Side-chain preferences of a minibinder against the UPF0223 protein OEV98_01570

The surface that the binder covered on OEV98_01570, a UPF0223 protein from Bacillales, had two parts: an N-terminal loop rich in aromatic side chains, and the helix following it, where a hydrophobic strip ran between polar and acidic residues. All structures and outcomes described here were predicted by computer, and none was tested in the laboratory.

Target sequence: MEYSYPISFDWSTDEIINVVQFFEAIEKVYGNGITKKELMEKYRLFKQVVPSIGEEKSIFREFEQVSGYASYKAVKMMKETDDDQAKIKLS

Starting binder, 67 residues: SREARRRMYERFREFLEAILRRGRYPAVEQIAALMDEEDLELFRRAVEESGDERAIEAFRRGRRARQ

The binder's first helix lay along the target helix, with Phe12 and Phe15 against target Ile17, while its second helix covered target Tyr5, Ile7 and Phe9. At one end of the interface, binder Arg22 and Arg24 paired with target Glu27. At the other, a binder loop carrying Met35 and Asp36 met target Thr13. Each step edited the running best, initially this starting design, and was compared with it.

Step 1. M35H sent computed binding sharply down. Binder Met35 had rested against target Thr13, and with histidine there the binder could not be placed reliably. A rigid, polar ring may have been a poor substitute for the flexible, nonpolar chain.

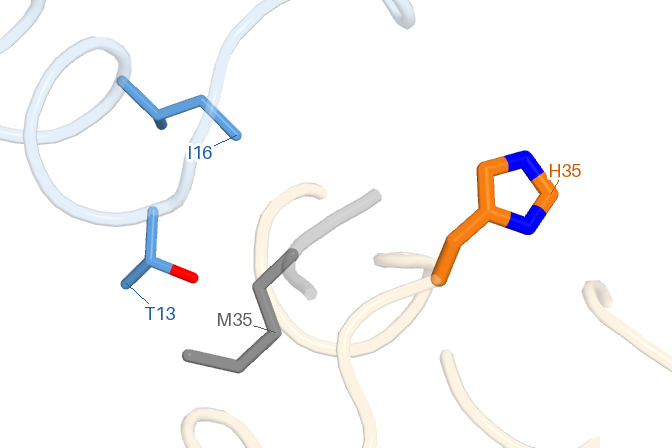
M35H overlaid on the earlier pose, with the old side chain in gray, the new one in orange and target Thr13 and Ile16 in blue. Each close-up shows one of several predicted models, with close polar atoms joined by dashes; the text follows the consensus of the predictions, so the two can differ.

Step 2. With I19Y, computed binding went down. Ile19, in the binder's first helix, had only grazed target Val20 and Glu24. Tyrosine pressed against both, reached target Tyr5 and hydrogen-bonded to the Val20 backbone. However, binder Phe15 lost contact with target Ile17, and binder Asp36 lost a hydrogen bond to target Thr13, suggesting that the large ring unsettled the wider fit.

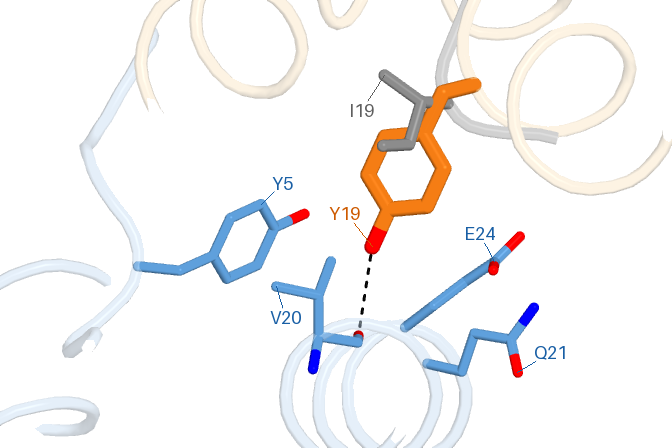
I19Y beside target Tyr5, Val20, Gln21 and Glu24.

Step 3. M35K brought computed binding far down. Lysine only skimmed target Trp11, Ser12, Thr13 and Ile16, and neighboring binder Asp36 lost its hydrogen bonds to Thr13. A charge in place of methionine probably kept the loop from seating.

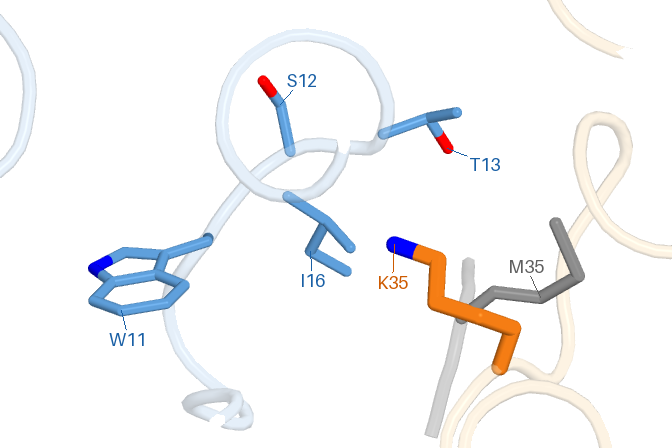
M35K near target Trp11, Ser12, Thr13 and Ile16, with the old binder overlaid on the new pose.

Step 4. Computed binding went down steeply with F15H. Binder Phe15 had spanned target Ile17, Val20 and Gln21. Of these, histidine kept only Val20, while adding a hydrogen bond to target Glu24. That bond apparently could not repay the lost cover over the hydrophobic strip.

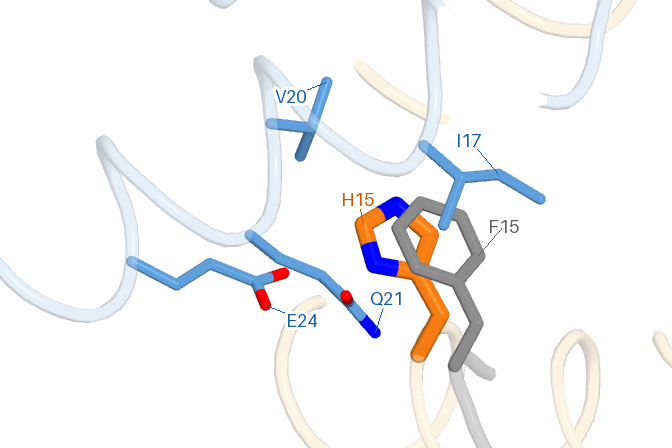
F15H facing target Ile17, Val20, Gln21 and Glu24.

Step 5. With D36P, computed binding went up, and the variant became the running best. Binder Asp36 had touched target Ser12 and hydrogen-bonded to Thr13, whereas proline lay against both without those bonds. Binder Met8 gained contact with target Thr13 as binder Met35 eased away, and binder Ile31 reached target Ile7. Proline restricts the backbone, so it may have held the loop in a suitable shape.

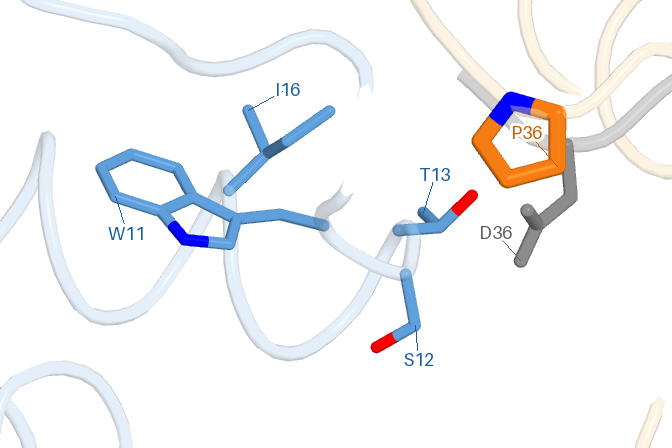
D36P with target Trp11, Ser12, Thr13 and Ile16.

Step 6. I19K drove computed binding a long way down. Unlike isoleucine, lysine formed a salt bridge with target Glu24 and a hydrogen bond to target Tyr5. Meanwhile, binder Arg22, Arg24 and Ile31 lost their packing against target Glu27, Tyr5 and Ile7, respectively. The cost of partly burying a charge and disturbing these contacts probably outweighed the new bonds.

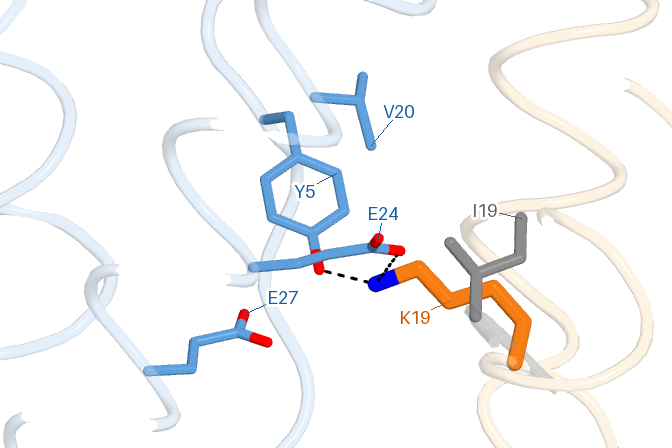
I19K among target Tyr5, Val20, Glu24 and Glu27.

Step 7. After R24D, computed binding was far lower. From its loop, binder Arg24 had lain against target Tyr3 and Tyr5, hydrogen-bonded to Tyr3 and paired with target Glu27. Aspartate offered only a hydrogen bond to Tyr5. It was likely too short to cover the rings, and its charge ill suited to the nearby glutamate.

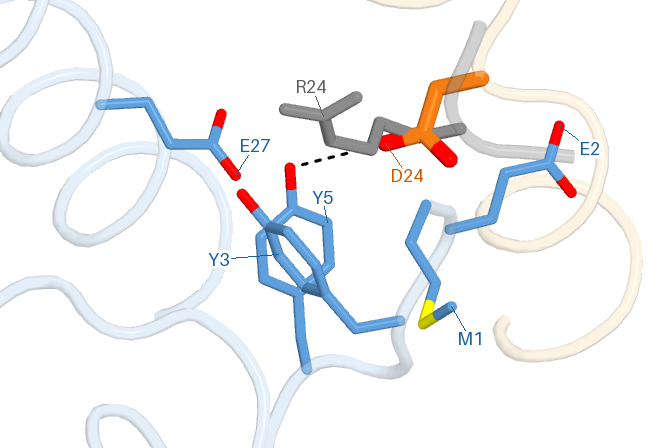
R24D with target Met1, Glu2, Tyr3, Tyr5 and Glu27.

Step 8. M35H, now made alongside binder Pro36, again took computed binding sharply down. Although Met35 had only brushed target Thr13 and Ile16 here, histidine once more left the binder's placement uncertain. Such light contacts did not explain so large a loss.

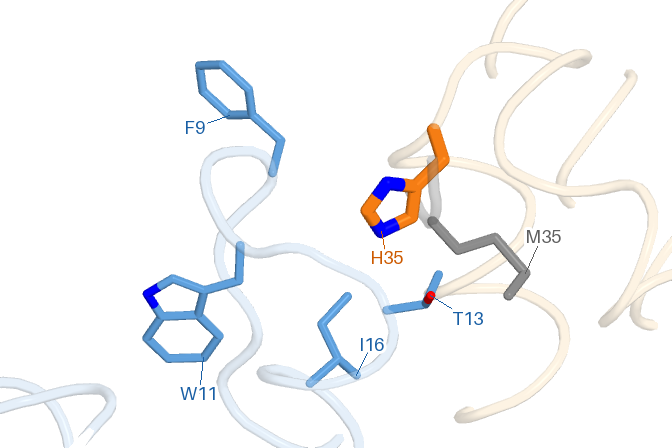
M35H near target Phe9, Trp11, Thr13 and Ile16.

Step 9. Computed binding went up with I19L, which joined D36P in the running best. Leucine, like isoleucine, made only glancing contact with target Val20 and Glu24, and it also grazed target Tyr5. Binder Phe15 gained packing against target Gln21, as did binder Gln30 against target Ser4, while binder Arg22 and Arg24 lost some. These mixed changes gave no clear cause, though leucine's different branching may have fitted better.

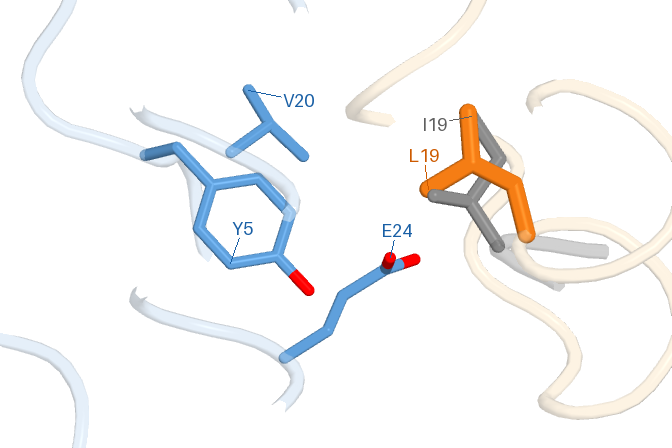
I19L beside target Tyr5, Val20 and Glu24.

Step 10. P36S pulled computed binding down heavily. Binder Pro36 had sat against target Ser12 and Thr13, but serine scarcely reached Thr13. Both the ring's contact surface and its stiffness were plausibly missed.

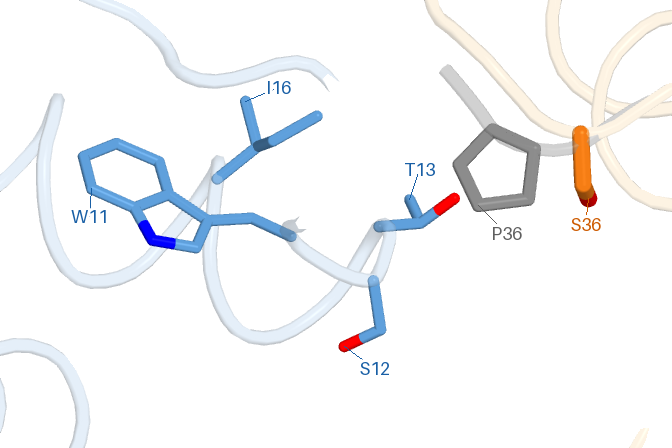
P36S next to target Trp11, Ser12, Thr13 and Ile16.

Step 11. With M35A, computed binding went down. Binder Met35 lay against target Thr13 in the running best, whereas alanine only brushed Thr13 and Ile16. The loss was milder than with histidine or lysine, suggesting that a gap cost less here than a polar group.

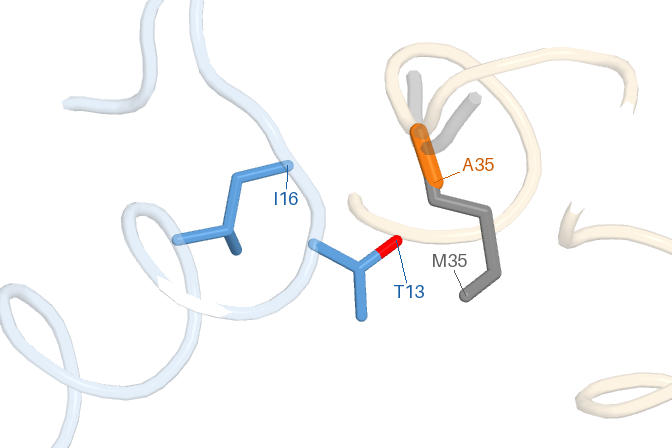
M35A with target Thr13 and Ile16.

Step 12. Computed binding went far down with P36F. Phenylalanine leaned on target Trp11 and Ser12 instead of Ser12 and Thr13, and binder Asp39 also lost its packing against Thr13. Hydrophobic bulk seemed no substitute for proline's compact, constrained shape.

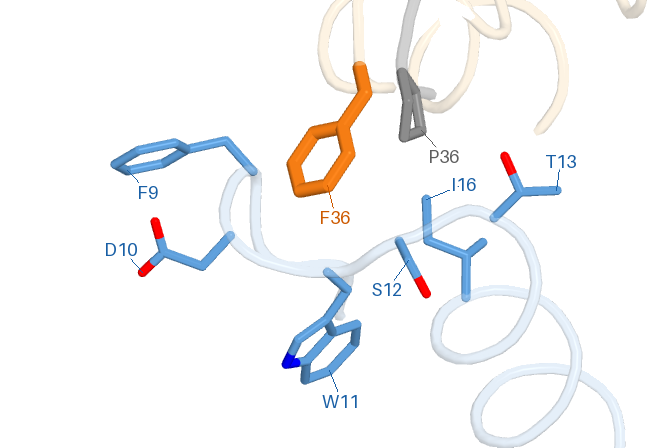
P36F near target Phe9, Asp10, Trp11, Ser12, Thr13 and Ile16.

Step 13. M35N caused a steep fall in computed binding. Methionine had met target Thr13, but asparagine gave no dependable arrangement of the complex, so its contacts could not be read. The result fitted the view that this binder position tolerated polar side chains poorly.

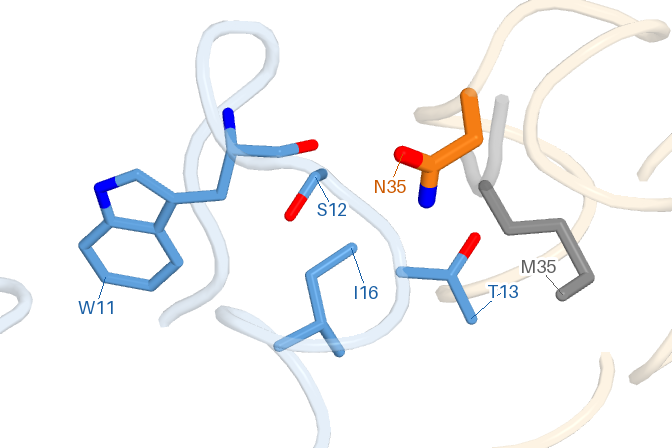
M35N beside target Trp11, Ser12, Thr13 and Ile16.

Step 14. V28I left computed binding about level and was not kept. Neither valine nor isoleucine at this position in the binder's second helix made lasting contact with the target, which probably explained the indifference.

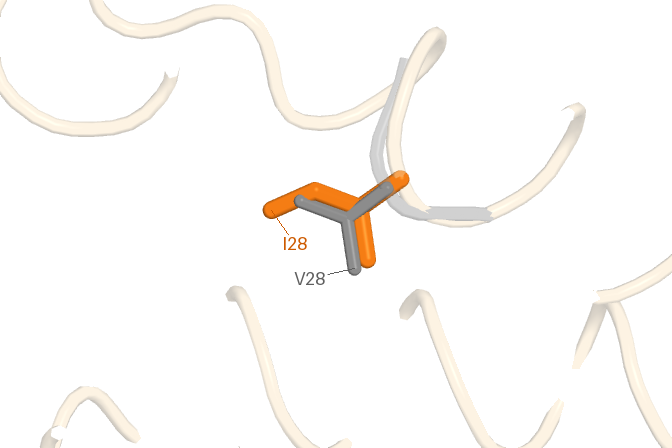
V28I, with no target residue near enough to draw.

Step 15. F12L moved computed binding up and entered the running best. Binder Phe12 had touched target Thr13 and Ile17, and leucine kept only Thr13. Farther away, binder Arg24 settled against target Tyr3 and Tyr5, and binder Pro26 against Tyr3, although contacts with target Gln21 and Ser4 loosened. The smaller side chain may have let the binder shift toward the tyrosines.

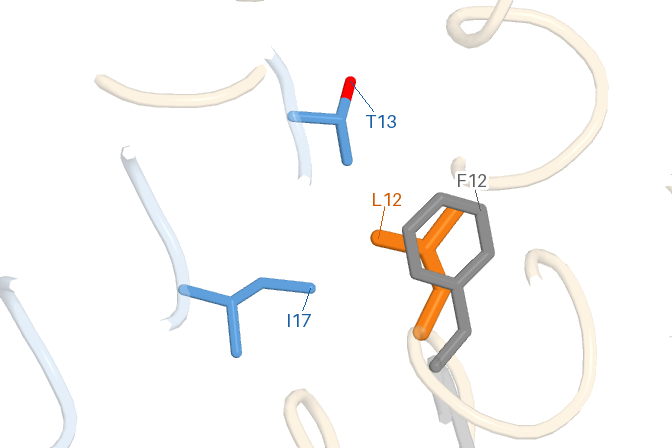
F12L facing target Thr13 and Ile17.

Step 16. Computed binding hardly changed with R54N, and the running best stood. Arg54, in the binder's fourth helix, had formed a salt bridge with target Glu2, while asparagine made no persistent contact. That bridge was probably exposed to water and worth little.

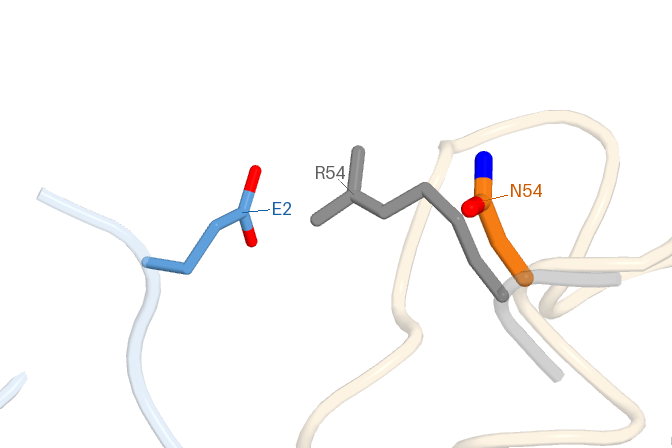
R54N with target Glu2.

The overall best design was F12L+I19L+D36P, whose computed binding was far above that of the start.

Final sequence: SREARRRMYERLREFLEALLRRGRYPAVEQIAALMPEEDLELFRRAVEESGDERAIEAFRRGRRARQ

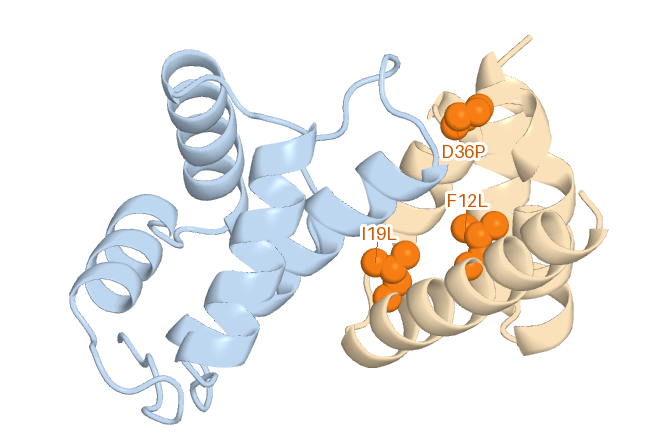
The final complex, with the target in pale blue, the binder in pale orange and the side chains of F12L+I19L+D36P as orange spheres.

Along the target helix, the predictions favored nonpolar binder side chains of the appropriate size: phenylalanine at 15 over target Ile17 and Val20, and leucine at 12 and 19. Around target Ser12 and Thr13, they favored a long, nonpolar methionine at binder position 35 and a rigid proline at 36. At the other end, they favored arginine at binder position 24, able to cover target Tyr3 and Tyr5 while pairing with Glu27. Binder positions 28 and 54 each tolerated the one edit tried.

The predictions argued against polar or very short side chains at binder position 35, serine or phenylalanine at 36, and an acid at 24. They also disfavored histidine at 15 and tyrosine or lysine at 19, each of which added a polar bond but gave up existing packing.